A binder for this site on the DUF3168 domain-containing protein from Comamonadaceae faces a mixed chemical problem. The target's strands and loops present hydrophobic side chains among glutamates and arginines, so covering the greasy surface risks cutting charged groups off from water.

Target sequence: MSNAADKCPNGVPFELGRILIDALRADSGLAGVSVLDNPERASALADGERLVFLEEQRDVPLDDPGQVQQRIYHFSVGVIARTESARLQAHGDYRLVKRILRNDCMKLITAAGVRLDGKGLLEGEVRYRLENIDVGGSLVLGAFSIEYRDPS

Starting minibinder, 68 residues: MTEREERFRGLYRFLARFFALNLGWPATDEQIDEIADEVVEEVNPQEDPDPMLDGAEAAERIVKRRAQ

Here is the predicted structure of the unmutated complex.
């Protein structure tokens, strides 16, 4: 049975980020949605009716600075909808994102040899920016973390 | 400038454009860049534990102020 060191040669945080974005891009419920990894081009907003974007934030140890085995990977996901009924669409797309993260991503992470710790995936604060939703669009932002062990 | 700051500046340009569009303000790319730089300065994404949420809050506030 392989472990994370064998299957994550570029490190666990890199593999976590790759798994997250690939799973979001592969889901049929997000077909036709632009899925952006750490977005930096404002022009991506000009034509997108539905966008999902992921921004990785931090990977931090939980234990003393000796041999660190428990870590938390922090990331955020945003959802933008500029469709008719943009608020409804943004909430629906965010719910689907959560399902993908909770189910598909967690299975892929364990299949990659990463041992989840604690509750694994935790959802933190969720924020909404829904001003003038029929004109500009709706935004849902969620903060997430994944607790894991990194055998070193 | 660090790679992390550069990455979050990109995110902040993206968010600033979103908030400007919501206001109907046709901000230029230069104006969006200036807003993103201000967000980076205020949030300090290298130290902030939650730079996306804090960045979005700052970007919205700064865009609204500049659009007046």
């Amino acid at each position: 049975m392989s472990n994370a060191a064998d299957k994550c040669p570029n490190g666990v945080p890199f593999e976590l980020g790759r798994i997250l974005i690939d799973a979001l891009r592969a889901d049929s419920g997000l077909a036709g949605v632009s899925v952006l990894d750490n977005p930096e081009r404002a022009s991506a907003l000009a034509d997108g009716e539905r966008l999902v974007f992921l921004e990785e934030q931090r990977d931090v140890p939980l234990d003393d600075p000796g041999q660190v085995q428990q870590r938390i990977y922090h990331f955020s996901v945003g959802v933008i909808a500029r469709t008719e009924s943009a608020r409804l669409q943004a909430h629906g797309d965010y719910r689907l994102v959560k399902r993908i993260l909770r189910n598909d991503c967690m299975k892929l992470i364990t299949a990659a040899g990463v041992r989840l710790d604690g509750k694994g995936l935790l959802e933190g604060e969720v924020r909404y920016r829904l001003e003038n939703i029929d004109v500009g669009g709706s935004l849902v932002l969620g903060a997430f973390s994944i607790e894991y062990r990194d055998p070193s | 400038m660090t790679e992390r700051e550069e990455r979050f500046r990109g995110l902040y340009r993206f968010l600033a454009r979103f908030f400007a569009l919501n206001l109907g303000w046709p901000a230029t790319d230069e104006q969006i860049d200036e807003i993103a730089d201000e967000v980076v300065e205020e949030v300090n994404p290298q130290e902030d534990p939650d730079p996306m949420l804090d960045g979005a809050e700052a970007a919205e506030r700064i865009v609204k102020r500049r659009a007046q």

All structures and changes in binding here come from computation, not measurement. Each variant is built on the best design so far and compared with it, and every swap is in the binder.

## Variant 1

What does L11T/F14D/E47D do to the starting design?

Result: It scores far below the start and is dropped. In the starting helix 1, L11 lies against target P39, F53 and E55, and F14 fills a patch that includes target L45, L51, F53 and I80. Loop residue E47 has no lasting contact. The variant cannot be placed reliably on the target, plausibly because polar groups replace buried hydrocarbon, though no single swap can be blamed.

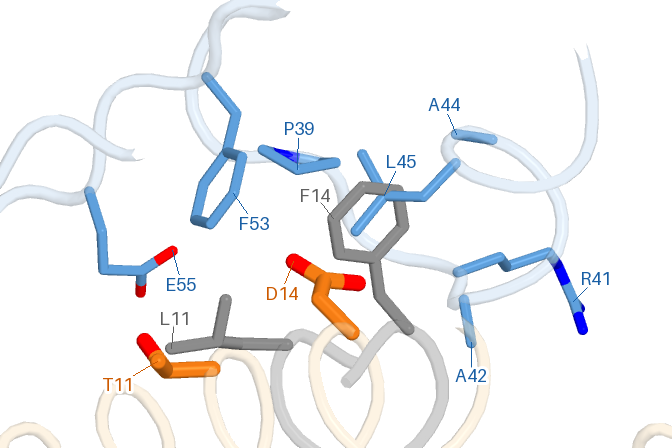
F14D and L11T, with old side chains gray, new ones orange, and target residues including P39, L45, F53 and E55 blue. Only one of the repeated predictions is pictured each time, with dashes for its possible hydrogen bonds; the text goes by what most predictions agree on, which may be fewer bonds.

## Variant 2

How does R13K/F19Y/E57D fare?

Result: It is inferior by the score, so the start stays. Position 13 only grazes target E40 with either side chain. Y19 sits more loosely on target R129 than F19 does, while D57 keeps the salt bridge to target R127 and also pairs with R129. Binder F8 loses contact with target E55, and binder P51 with target Q57. Lost packing may outweigh the added charge pairing.

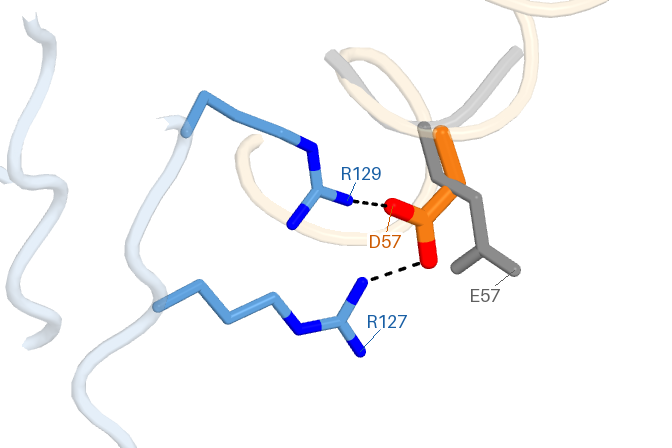
E57D beside target R127 and R129.

## Variant 3

What follows from R4T/M52Y/E57W?

Result: The variant falls far below the start and is set aside. Originally, R4 hydrogen-bonds to the backbone of target Q57, M52 nestles among target F53, E55, S76, V77 and L141, and E57 pairs with target R127. No dependable complex emerges after the swaps. Crowding by the new rings and loss of polar bonds are both possible causes.

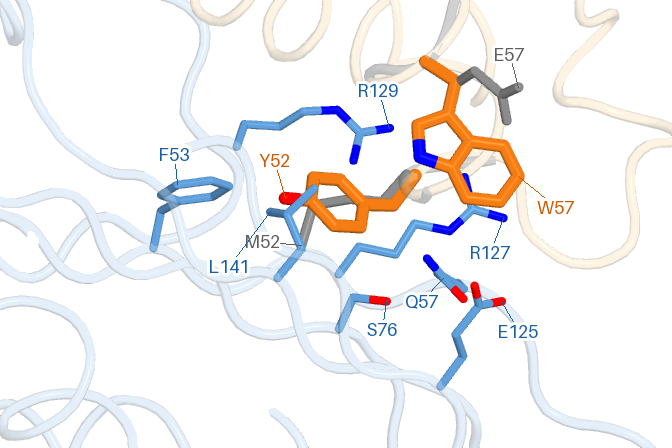
M52Y and E57W laid onto the earlier design's pose, near target F53, S76, R127 and L141.

## Variant 4

What about M52D alone?

Result: It is far inferior by the score, and M52 stays. The binder's position becomes uncertain. Aspartate probably covers target F53 and L141 poorly, and it would bring a negative charge close to target E55.

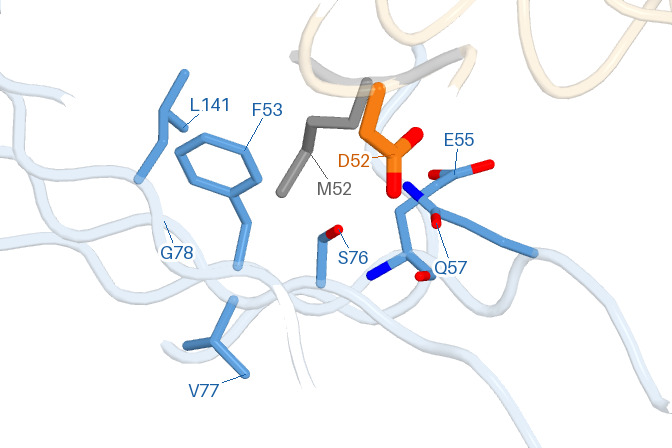
M52D laid onto the earlier design's pose, near target F53, E55, S76 and L141.

## Variant 5

What is the effect of F18D?

Result: This swap scores far below the start and is not kept. F18 rests on target L45, I80, G137 and L139, whereas the aspartate variant has no convincing fit. Burying a charge on this largely nonpolar surface is likely to be costly.

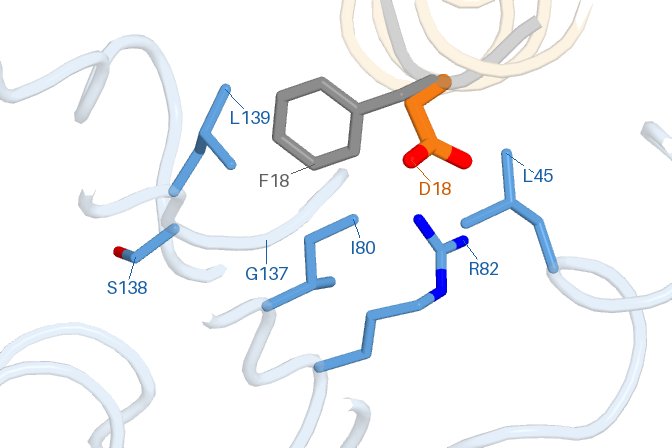
F18D laid onto the earlier design's pose, near target L45, I80, G137 and L139.

## Variant 6

How does F19M compare?

Result: By the score it is far inferior, so F19 remains. The ring lies against target R129, and with methionine the complex cannot be modelled reliably. A flat aromatic face may suit arginine's charged group in a way that a flexible chain does not.

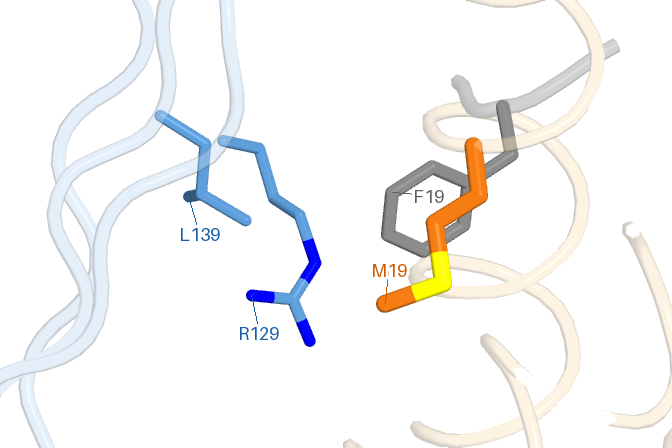
F19M beside target R129 and L139.

## Variant 7

What happens with A56L/E57D in helix 3?

Result: The pair scores above the start and becomes the best design so far. A56 hardly reaches target L141, but L56 packs against target R127, R129, L139 and L141. D57 extends the salt bridging from target R127 to R129 as well, although binder L53 loses a backbone hydrogen bond with target R127. Filling the space at 56 plausibly helps, but neither swap is tested alone.

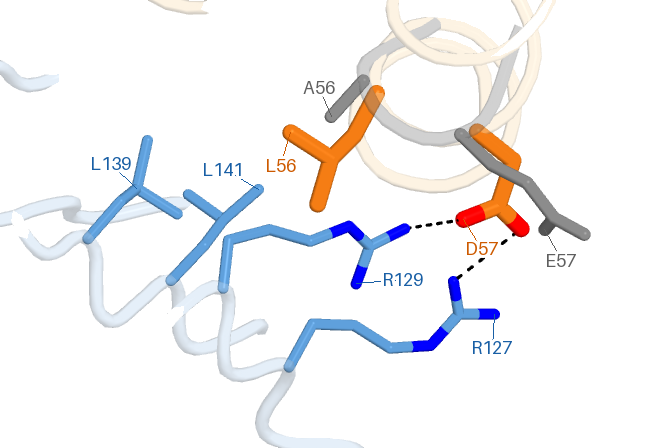
A56L and E57D with target R127, R129, L139 and L141.

## Variant 8

Where does F18Q/M52K stand?

Result: It scores below the best design so far and is dropped. Q18 still touches target I80 but trades the ring's packing on G137, S138 and L139 for hydrogen bonds to target R82 and the A46 backbone. K52 leaves target S76 and L141, pairing with target E55 and bonding to the E56 backbone. The binder shifts, and its R4 hydrogen bond and R7 salt bridge disappear. The new polar bonds apparently do not repay these losses.

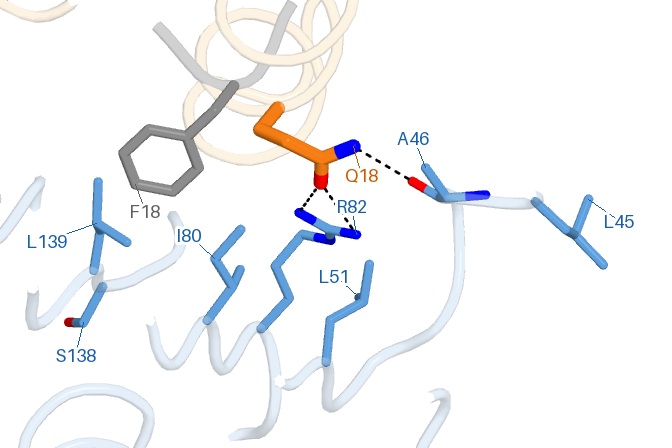
F18Q among target A46, I80, R82 and L139.

## Variant 9

What does F18L do by itself?

Result: It is far inferior by the score, and F18 is retained. Leucine touches target L45 and I80 but misses G137, S138 and L139, which the ring covers. Binder F14 also loses target L51, and binder L56 loses target L139. Hydrophobicity alone seems insufficient here without the ring's breadth.

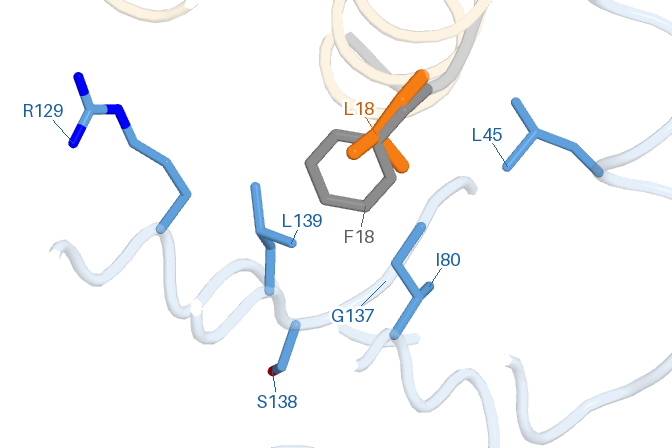
F18L with target L45, I80, G137, S138 and L139.

## Variant 10

And the same swap one helical turn away, F14L?

Result: It scores far above the best design so far and is carried forward. L14 keeps the contacts with target L45, L51, F53 and I80 while giving up L36 and P39. Leucine may fit with less strain, but the contacts do not explain so large a gain.

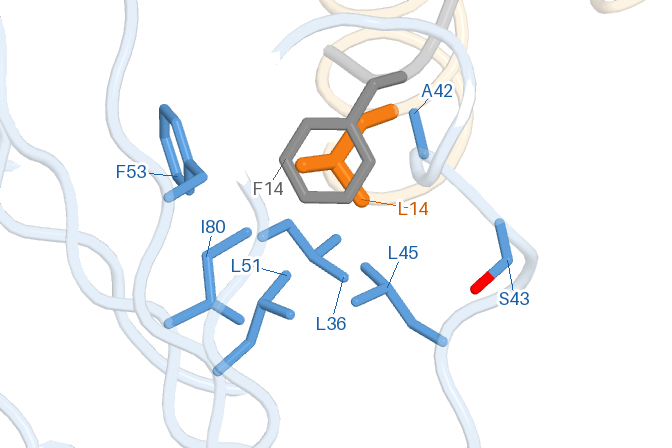
F14L among target L36, L45, L51, F53 and I80.

## Variant 11

What comes of R7T/F18V?

Result: The pair is far inferior by the score and is discarded. R7 hydrogen-bonds to target N38 and pairs with E55, while T7 merely rests on N38. V18 touches target L45 and I80 but loses R129 and the stretch from G137 to L139. Binder L14 and L21 also lose packing. Both new side chains may be too short, though their effects cannot be separated.

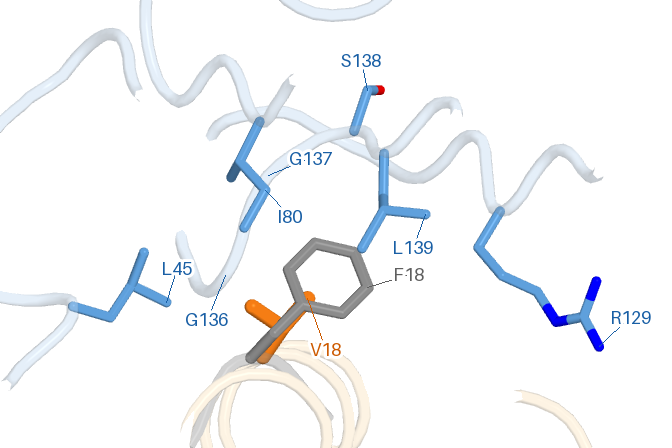
F18V near target L45, I80, R129 and L139.

## Variant 12

How does F19Y do on its own?

Result: It scores about level with the best design so far, which keeps F19. Tyrosine preserves the packing on target R129 and adds a hydrogen bond to it. The ring seems to be what matters, with the hydroxyl bringing no clear benefit.

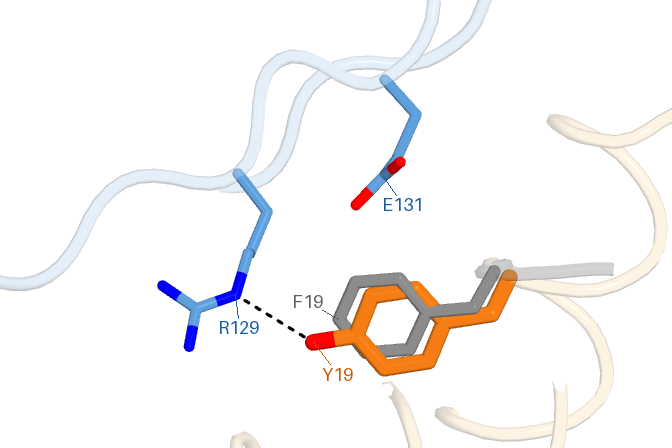
F19Y beside target R129 and E131.

## Variant 13

What does V40F/M52V/L53F bring?

Result: It is superior by the score, and all three swaps are carried forward. Position 40, in helix 2, has no stable target contact before or after. V52 holds on to target E55, S76 and L141 and exchanges target F53 for Q57. The binder's new F53 keeps leucine's contacts with target E125, R127 and L141 and also reaches A143. Binder R7 loses its salt bridge to target E55, and binder N22 its contact with target E131. A compact side chain beside a broad one may suit these strands, but the credit cannot be divided.

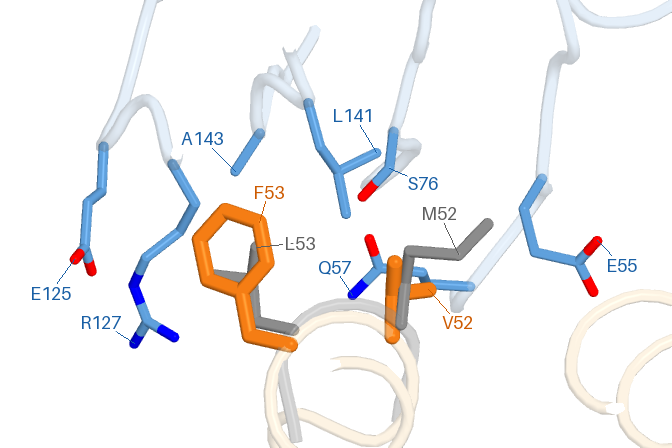
M52V and L53F with target E55, Q57, S76, R127, L141 and A143.

## Variant 14

How does the design respond to R4S/F18Q?

Result: The variant scores below the best design so far and is left behind. S4 lacks arginine's hydrogen bond to the target Q57 backbone. Q18 bonds to target R82 and touches I80 and L130, but gives up R129 and G137 to L139. Contacts rearrange along helix 1, where N22 loses its bond to the target G137 backbone. Again, new polar bonds appear to compensate only partly.

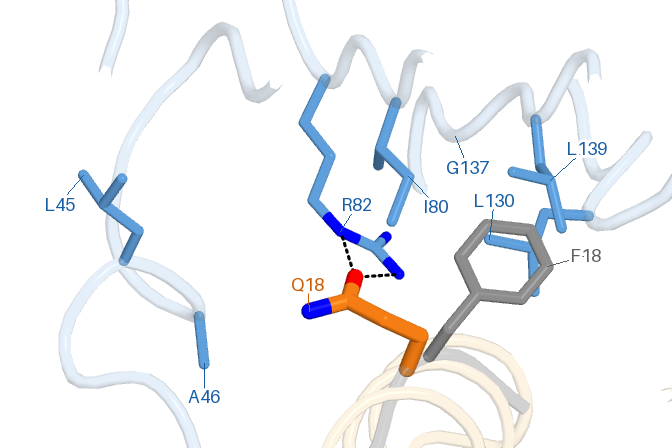
F18Q near target I80, R82, L130 and L139.

## Variant 15

What is the outcome of D29T/F53V/L56R?

Result: Far inferior by the score, it is not adopted. D29 has no persistent target contact, but binder F53 and L56 together cover target L139, L141, A143 and nearby charged side chains. The variant has no trustworthy placement. Valine may leave a gap, and R56 may be repelled by target R127 and R129.

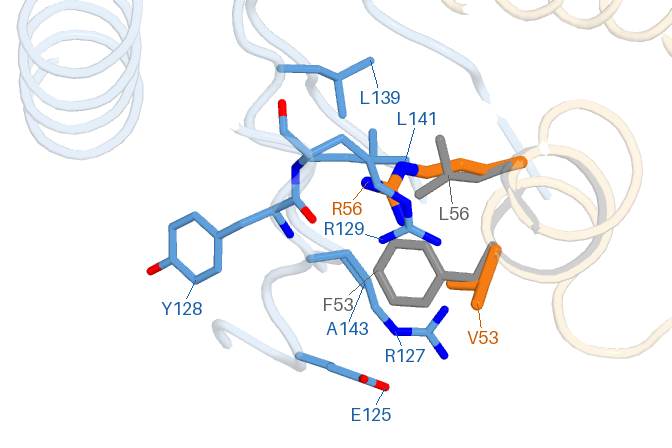
L56R and F53V laid onto the earlier design's pose, near target R127, R129, L141 and A143.

## Variant 16

What about L14A/F19W/L21M in helix 1?

Result: It scores far below the best design so far and is dropped. Before the swaps, L14 sits in the patch around target L51 and F53, F19 meets target R129, and L21 lies on target L45 and R82. Afterwards, the modelled complex is too uncertain to read. A cavity left by alanine or crowding by tryptophan could contribute, as could the swap at 21.

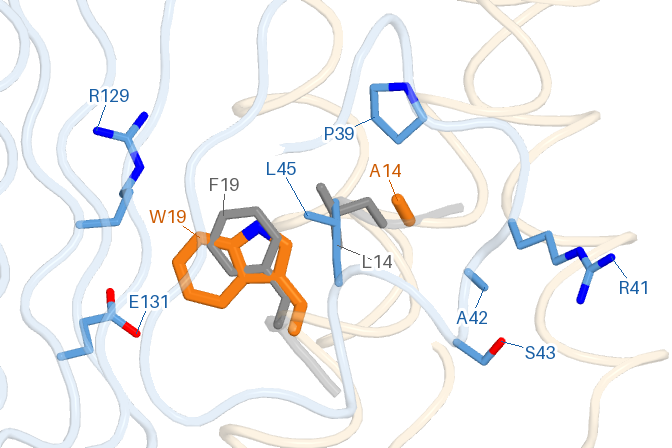
L14A and F19W with target P39, L45, R129 and E131.

## Variant 17

How does F18H/D50F/L56V compare?

Result: It is inferior by the score and is not kept. H18 retains target I80, G137 and S138 and hydrogen-bonds to R82, but loses R129 and L139. In the binder's loop, D50 only brushes target Q57, and F50 finds no steady partner. V56 keeps target R129 and L139 but loses R127 and L141, and binder E60 no longer packs against target R129. Thinner coverage of the strands is a plausible cause.

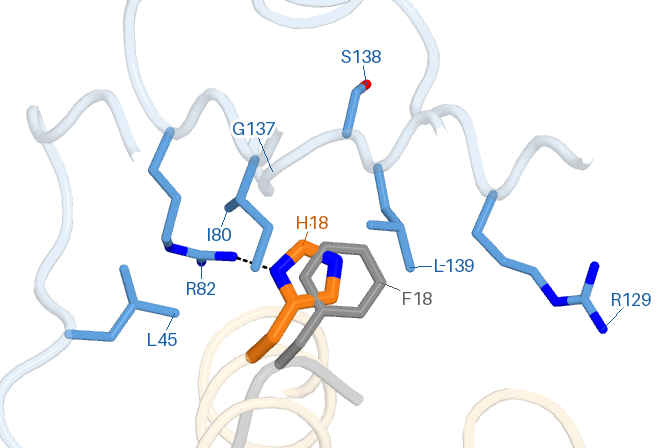
F18H among target I80, R82, R129, G137 and L139.

## What the target wants

The best design overall is variant 13, which carries F14L/V40F/M52V/L53F/A56L/E57D. It scores far above the start, and its interface is predicted with confidence.

Final sequence: MTEREERFRGLYRLLARFFALNLGWPATDEQIDEIADEVFEEVNPQEDPDPVFDGLDAAERIVKRRAQ

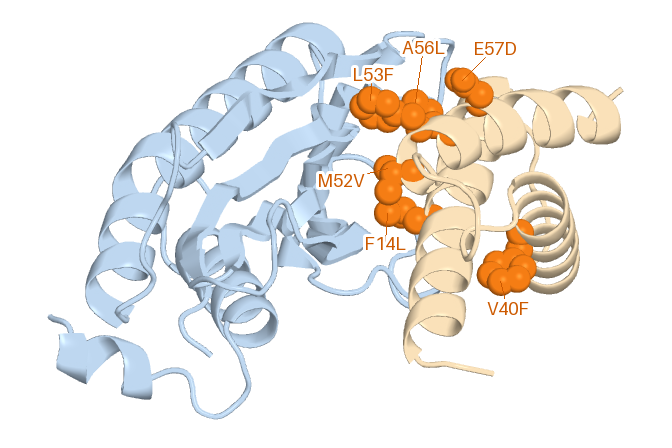
The whole final complex, with the target pale blue, the binder pale orange, and side chains that differ from the start as orange spheres.

The predictions favor hydrophobic side chains of well-matched shape on binder helices 1 and 3. In helix 1, that means leucine at 14 against target L45, L51, F53 and I80, flanked by binder L11. It also means phenylalanine at 18, spanning target I80 and G137 to L139, and phenylalanine or tyrosine at 19 against target R129. In helix 3, the favored combination is V52, F53 and L56 gathered around target L141, though each arrives together with other swaps.

Polar residues border this core in the model. Binder D57 pairs with target R127 and R129, binder E60 with target R129, and binder R7 with target E56. Binder R4 and N22 hydrogen-bond to the target backbone at Q57 and G137, respectively.

The predictions disfavor variants that put a charge at binder positions 14, 18, 52 or 56, shrink the side chain at 18, or remove the ring at 19. Extra hydrogen bonds and salt bridges are not expected to improve binding here when they come at the cost of core packing.